# Designing a minibinder against TrbI

## The binder on its target

The starting design was a 66-residue minibinder, built from a proline-rich N-terminal loop and two helices. Its target was TrbI, a protein of the bacterial F-type conjugative transfer system.

Target sequence: MGESSMSEQQDKPYEGDTVNDGATIAGKTSRWVKAGMLGLAGLLAMTGVAYMTAKAVTPEVVVFDMKGTVDLFMQQSAQLQLDEDKARVLTTRFNTALSDSLGEWQAAHNAIILVKPAVMSPQRDITNEIRADIARRTQGGQ

Starting binder: EPVLFFPPPPPPDDSPLFAEFQEALSALQDRFDRSFGDVAEAEEMMDELQDLFLEFVRKRREAEEQ

Here is the predicted structure of the unmutated complex.
Amino acid sequence: MGESSMSEQQDKPYEGDTVNDGATIAGKTSRWVKAGMLGLAGLLAMTGVAYMTAKAVTPEVVVFDMKGTVDLFMQQSAQLQLDEDKARVLTTRFNTALSDSLGEWQAAHNAIILVKPAVMSPQRDITNEIRADIARRTQGGQ
Amino acid sequence: EPVLFFPPPPPPDDSPLFAEFQEALSALQDRFDRSFGDVAEAEEMMDELQDLFLEFVRKRREAEEQ
């Protein structure tokens, strides 16, 4: 009787819990912001795992200026004279569009997207393409 | 050529609130410049950015009522 078949479930209760930082009321807007950032972080983590398992494929490495993109959006949004409710909706929509645009780029190009390259990298920069895609998504055009 | 997320509104005036917002936005982004790559800090950055923007919107409305 050496081996117990007792399964460990130390961090199982994630469902409907505030543990994954889905803080109830105001957390809905924070959840959308966090979903965008988690999407980016998830892409980086999955890329690391995929690198170990799919070395035969050489994915394209590109860079995206997240800091500059957020800054540009916030400055343009500040000039719209929005009230708080509309501002919250707009920033949530932006975060969703950003996450979706980056995710679709990664999937379409089998790419690794590096965020916030403060270094002068010779990598392909997709910032303007992503910004244009975000603008289309936030405006609802297609 | 900068992307316009919206049709450009008139240039902002010289409001002290807007200048404070621009300085706070820049300072926040500079603080996060050295911490990218950490999922928890990235999530906190986005939360702080939204809170900063909503605070600016709120203060602007209060100043217009004064």
């Amino acid at each position: 009787m050496g081996e117990s078949s007792m399964s460990e479930q130390q961090d199982k209760p994630y469902e409907g819990d505030t543990v994954n930082d889905g803080a109830t009321i105001a957390g809905k807007t924070s959840r959308w912001v966090k979903a965008g950032m988690l999407g980016l972080a998830g892409l980086l983590a999955m890329t690391g795992v995929a690198y170990m398992t799919a070395k035969a494929v050489t994915p394209e490495v590109v860079v995206f200026d997240m800091k500059g993109t957020v800054d540009l959006f916030m400055q343009q949004s500040a000039q719209l004279q929005l009230d708080e409710d509309k501002a919250r909706v707009l920033t949530t929509r932006f975060n969703t569009a950003l996450s979706d645009s980056l995710g679709e780029w990664q999937a379409a190009h089998n790419a690794i997207i590096l965020v916030k390259p403060a270094v002068m990298s010779p990598q392909r920069d997709i910032t303007n393409e992503i910004r244009a895609d975000i603008a289309r998504r936030t405006q609802g055009g297609q | 050529e900068p992307v316009l997320f919206f049709p450009p509104p008139p240039p902002p005036d010289d409001s002290p609130l807007f200048a404070e917002f621009q300085e706070a936005l820049s300072a926040l982004q500079d603080r996060f410049d050295r911490s990218f790559g950490d999922v928890a800090e990235a999530e906190e950055m986005m939360d702080e950015l939204q809170d900063l923007f909503l605070e600016f919107v709120r203060k602007r409305r209060e100043a217009e009522e004064q």

The loop laid F5 among target L72, F73, F94 and I134. Helix 1 ran past target K67, M74 and A78, while helix 2 set F53 against target M74, S77, A78, A87 and T91. All structures and binding effects here were computed rather than measured, and may be mistaken.

Each mutant carried one or more swaps in the binder and was compared with the incumbent, the best design up to that point.

## Side chains along the helices

With L4K/D30V/R34Y/F36Y installed, the binder was predicted to be equivalent to the start, which remained the incumbent. Loop residue K4 only grazed the target, as leucine had. In helix 1, V30 gave up a salt bridge to target K67, position 34 stayed free, and Y36 reached target A118. The salt bridge seemed dispensable, unless another swap made up for it.

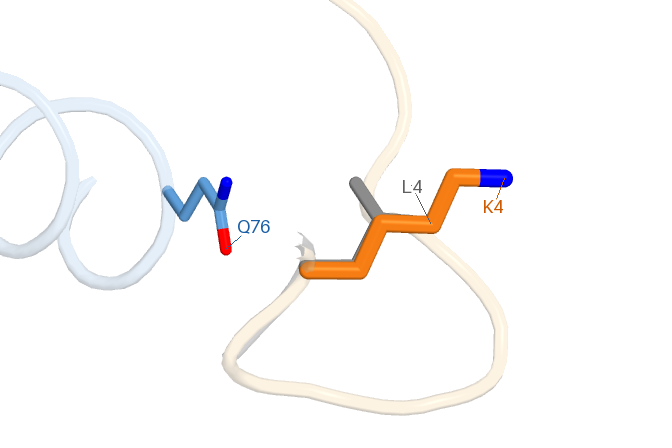
L4K near target Q76, with the old side chain gray, the new one orange and the target blue. Only one of the repeated predictions is pictured each time, with dashes for its possible hydrogen bonds; some don't hold up in repeat predictions, and the text doesn't count them.

For Q22F/M46L, the prediction was that binding improved, and this mutant became the incumbent. In helix 1, Q22 had only brushed target Q75, whereas F22 lay against both M74 and Q75. In helix 2, residue 46 left target M37 for N95 and L98, adding a backbone hydrogen bond to N95. Both swaps plausibly buried more nonpolar surface, but their shares could not be separated.

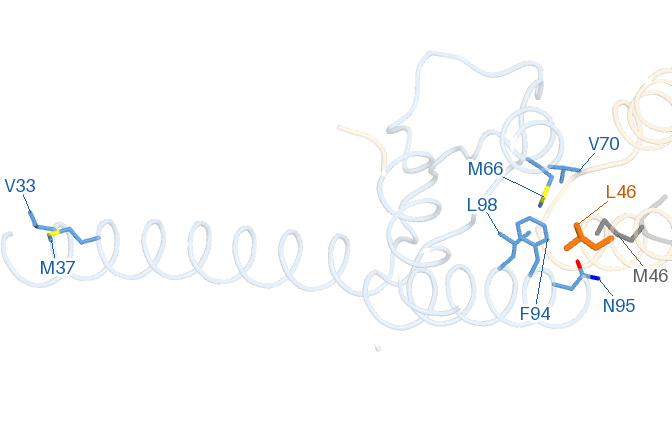
M46L with target V33, M37, M66, V70, F94, N95 and L98.

F18Y/L49I/L54R/R58K had essentially no effect on predicted binding and was set aside. Y18 in helix 1 added a hydrogen bond to the backbone of target A78. In helix 2, I49 still touched target V70, and R54 kept target R88 but lost A87. K58 shed both a salt bridge to target E84 and an unfavorable approach to R88. Gains and losses may have cancelled.

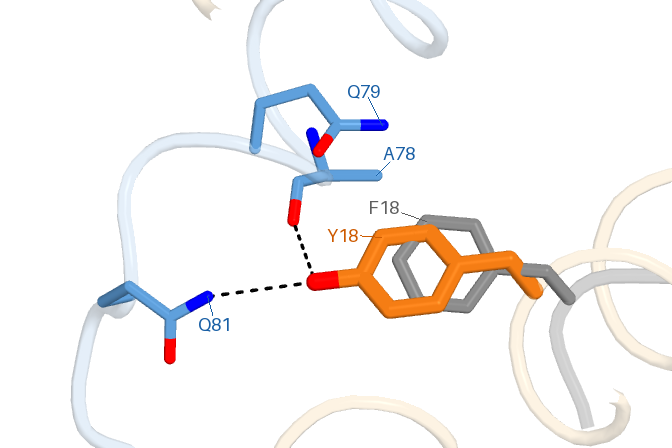
F18Y beside target A78, Q79 and Q81.

## The N-terminal loop and nearby helical sites

Carrying V3I/P9G, the binder was expected to match the incumbent, so neither swap was kept. Unlike the valine, I3 rested on target R131 and made a backbone hydrogen bond to Q76. G9, lacking the proline ring, largely released target Q76 and Q79. The loop appeared to trade one hold for another.

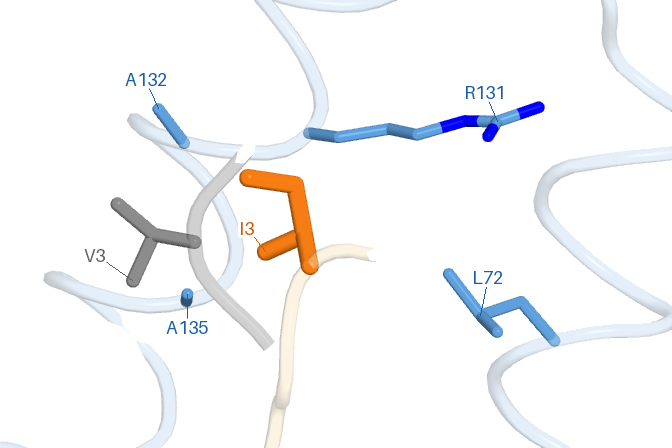
V3I with target L72, R131, A132 and A135.

With P2S/F18W, modelled binding deteriorated, and the incumbent stood. Loop residue S2 merely skimmed target Q139, where proline had made no lasting contact. W18 met the same target residues as phenylalanine, A78 and Q79, while binder F22 lost target M74. The larger ring may have disturbed its neighbor, or serine may have loosened the loop.

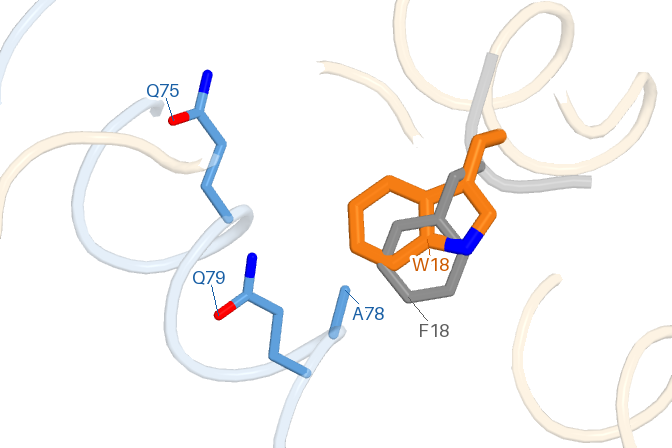
F18W beside target Q75, A78 and Q79.

F5V/L49F weakened predicted binding and was dropped. F5 had occupied a largely hydrophobic pocket formed by target T69, L72, F73, F94, R131 and I134. V5 made only glancing contact with target A135 and Q139, while F49 kept the leucine's contact with target V70. The vacated pocket was the likelier cause, as valine is far shorter than phenylalanine.

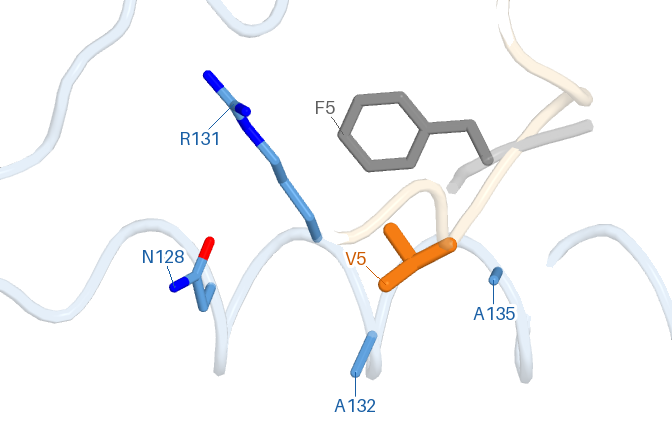
F5V near target N128, R131, A132 and A135, with the old binder laid onto the new pose.

With F5W/L46I installed, the binder was predicted to be inferior, and it too was discarded. W5 retained most of the pocket, exchanged target I134 for A135, and hydrogen-bonded to target Q76 and the R131 backbone. I46 lost target L98 and the backbone hydrogen bond to N95. The indole may have fitted less well, or the β-branched isoleucine may have suited its helical site poorly.

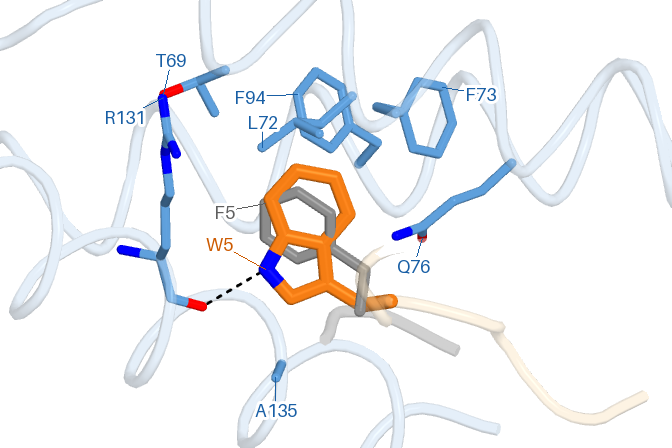
F5W among target T69, L72, F73, Q76, F94, R131 and A135.

For P9G alone, computed binding held steady, leaving the incumbent in place. Glycine gave up the proline's contacts with target Q76 and Q79, which suggested that they contributed little.

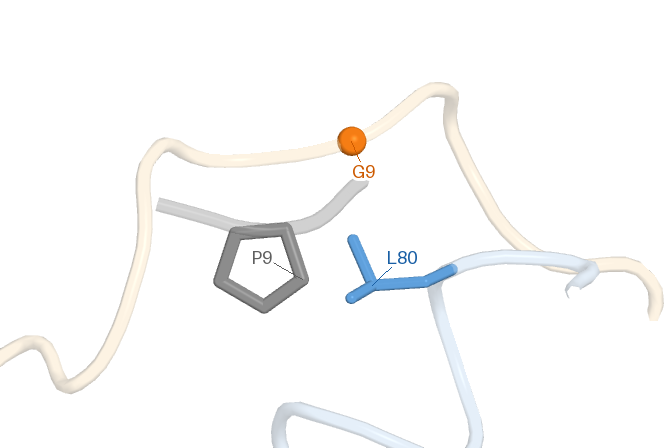
P9G near target L80, with the old binder laid onto the new pose.

E1Q/L25A improved predicted binding and became the incumbent. The previously free first residue, now without its side-chain charge, met Q142 at the target's C terminus. In helix 1, A25 kept target M74 but released V70, and binder F18 gained target Q75. A smaller residue may have let the helix settle differently, though neither swap was tested alone.

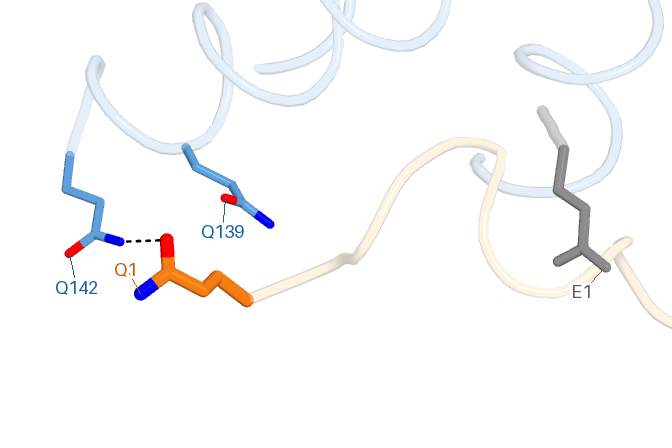
E1Q near target Q139 and Q142, with the old binder laid onto the new pose.

## The helical face and the loop pocket

Bearing Q29L/F53L, the binder was expected to be far inferior, and the incumbent stayed. In helix 1, L29 lay against target K67, V70 and D71 but could not reproduce glutamine's hydrogen bond to D71. In helix 2, F53 had spanned target S77, A78, A87 and T91, whereas L53 reached only A78. Either the lost polar pairing or the lost aromatic surface could have been responsible.

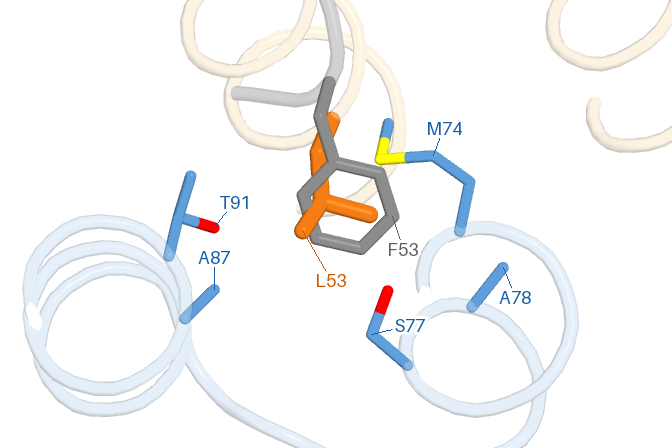
F53L with target M74, S77, A78, A87 and T91.

With V3I alone, modelled binding held steady, and the swap was not adopted. Like valine, isoleucine only brushed target Q76. In this arrangement of the loop, its extra carbon apparently had nothing to fill.

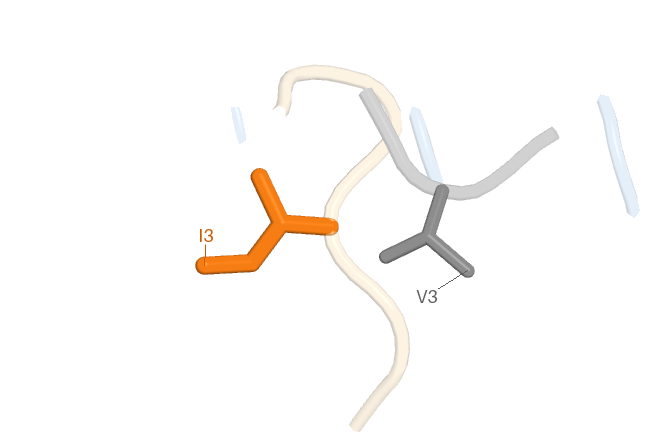
V3I, with the old binder laid onto the new pose and no target residue close enough to draw.

P10Q/R34L left predicted binding about the same and was passed over. Q10 in the loop still touched target Q79, and L34 in helix 1 still touched target V115. Both sites seemed tolerant of quite different chemistry.

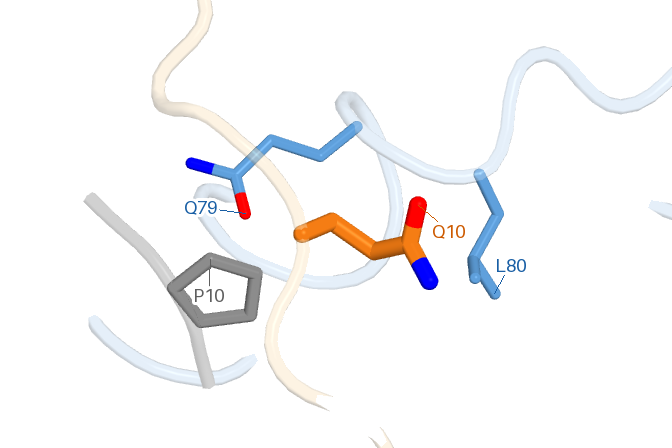
P10Q beside target Q79 and L80, with the old binder laid onto the new pose.

With F5M/A25P installed, the binder was predicted to be much poorer and was rejected. M5 kept the backbone hydrogen bond to target Q76 and touched A135, but lost the ring's pocket contacts. P25 released target M74, and proline, having no amide hydrogen, probably strained helix 1 as well.

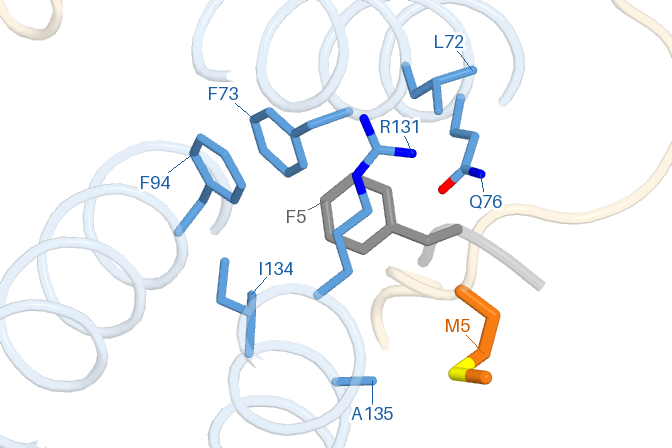
F5M with target L72, F73, Q76, F94, R131, I134 and A135.

For L4Y/F5K/L49V/F53M, computed binding deteriorated sharply, so the incumbent remained. Y4 kept target F73 and traded T138 for Q76, and V49 met target V70 more closely. K5 lost hold of the target altogether, as might be expected of a charge offered to a hydrophobic pocket. M53 touched target M74 and S77 but gave up A78, A87 and T91. Removing both aromatic anchors likely dominated the result.

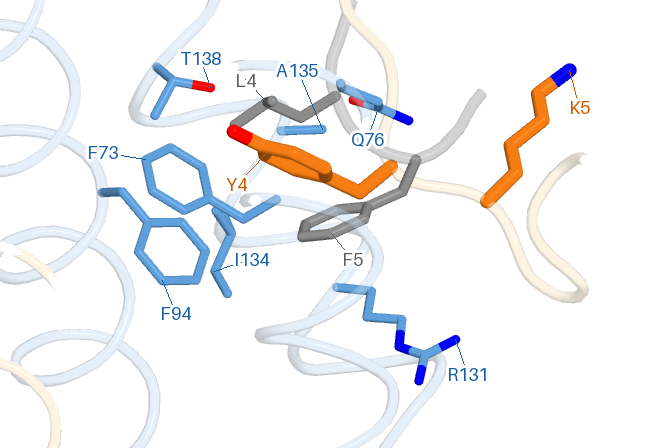
L4Y and F5K with target F73, Q76, F94, R131, I134, A135 and T138.

Q29D/L46Y greatly weakened predicted binding and was not kept. The binder moved on the target, and D29 put a negative charge near target D71, where glutamine had made a hydrogen bond. Y46 retained target N95 but lost the backbone hydrogen bond to it, along with the L98 contact. Charge repulsion and an oversized ring were both plausible causes.

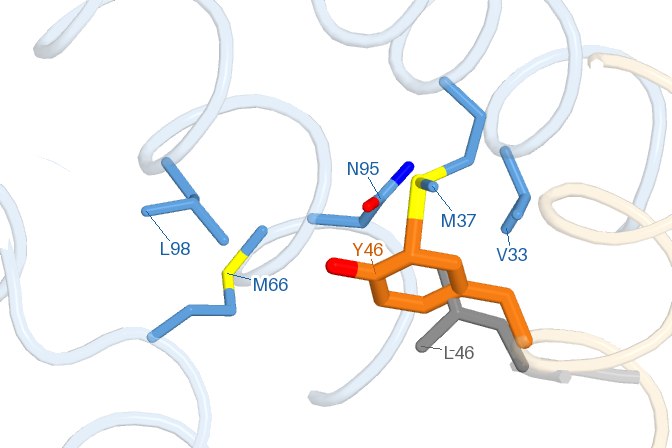
L46Y with target V33, M37, M66, N95 and L98, the old binder laid onto the new pose.

With L46S/L54H in helix 2, the binder was expected to be far inferior, and the incumbent held. The mutant could not be placed reliably on the target, so its contacts were unknown. The leucines had covered target N95 and L98, and A87 and R88, respectively. More polar replacements may have weakened both holds.

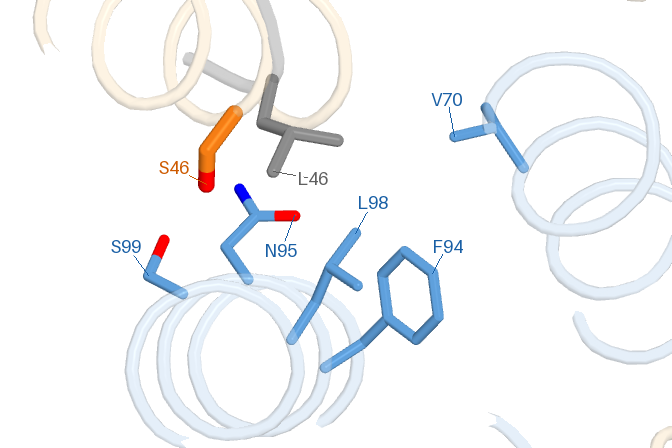
L46S with target V70, F94, N95, L98 and S99, the mutant laid onto the earlier design's pose.

## The loop and the end of helix 1

For V3I/F6H/P9G/P12A, predicted binding improved, giving a new incumbent. The loop rearranged, and I3 now nestled among target F73, L90, R93, F94, I134 and T138, with a backbone hydrogen bond to T138. Residue 6 left target A132 and A135 for Q76, to which the backbones of both H6 and L4 hydrogen-bonded. G9 released target L72, and A12 settled against target Q79.

V3I and P9G had been neutral in earlier mutants, both singly and together. F6H, P12A or the full combination therefore probably allowed isoleucine to reach this hydrophobic site.

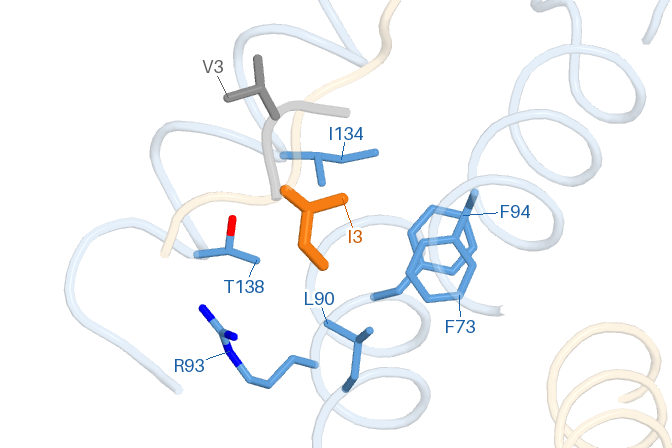
V3I among target F73, L90, R93, F94, I134 and T138, with the old binder laid onto the new pose.

F36S improved modelled binding and was carried forward. At the end of helix 1, F36 had lain on target L114 and A118, whereas serine made no lasting contact. Binder D33 gained target V115 and P117, and A42 took over target M66 from binder M45, although L46 drew back somewhat from target N95. Removing the ring may have let the surrounding segment seat better against the target's strand.

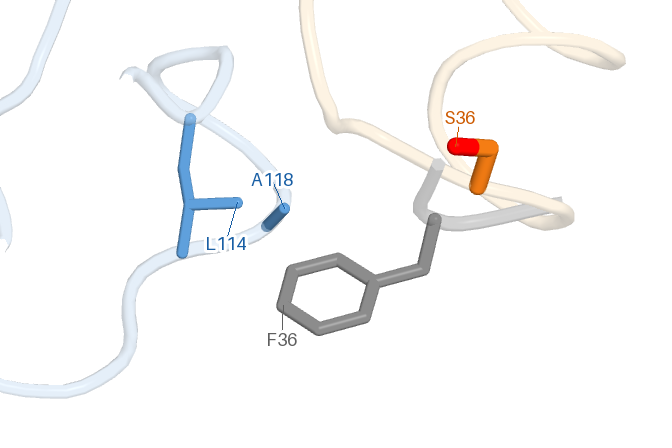
F36S near target L114 and A118.

## The whole interface

The best design combined E1Q/V3I/F6H/P9G/P12A/Q22F/L25A/F36S/M46L. It was predicted to bind far better than the start, with a confidently modelled interface.

Final binder: QPILFHPPGPPADDSPLFAEFFEAASALQDRFDRSSGDVAEAEEMLDELQDLFLEFVRKRREAEEQ

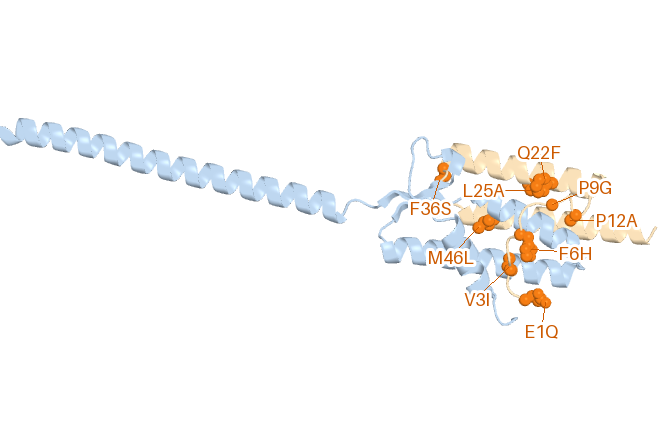
The final complex, with the target pale blue, the binder pale orange and the side chains that differ from the start as orange spheres.

The predictions favored hydrophobic anchors in both the loop and the helices. In the loop, F5 filled the pocket around target L72, F94 and I134, joined by I3 once the loop had rearranged. On the helices, F22 covered target D71 and Q75, L46 met target L98, and F53 spanned target S77, A78, A87 and T91. Polar contacts complemented them: Q29 paired with target D71, and the backbones of binder G37 and V39 with target V115 and I113. Small residues suited binder positions 25 and 36, while 9, 10 and 34 appeared tolerant.

The predictions disfavored every mutant that replaced F5, L46, F53 or Q29, although those swaps always came with others. They also argued, with the same caveat, against proline within helix 1, tryptophan at position 18 and a negative charge beside target D71. Overall, they favored side chains sized to each hydrophobic site, with bulk removed where that let neighboring residues reach the target.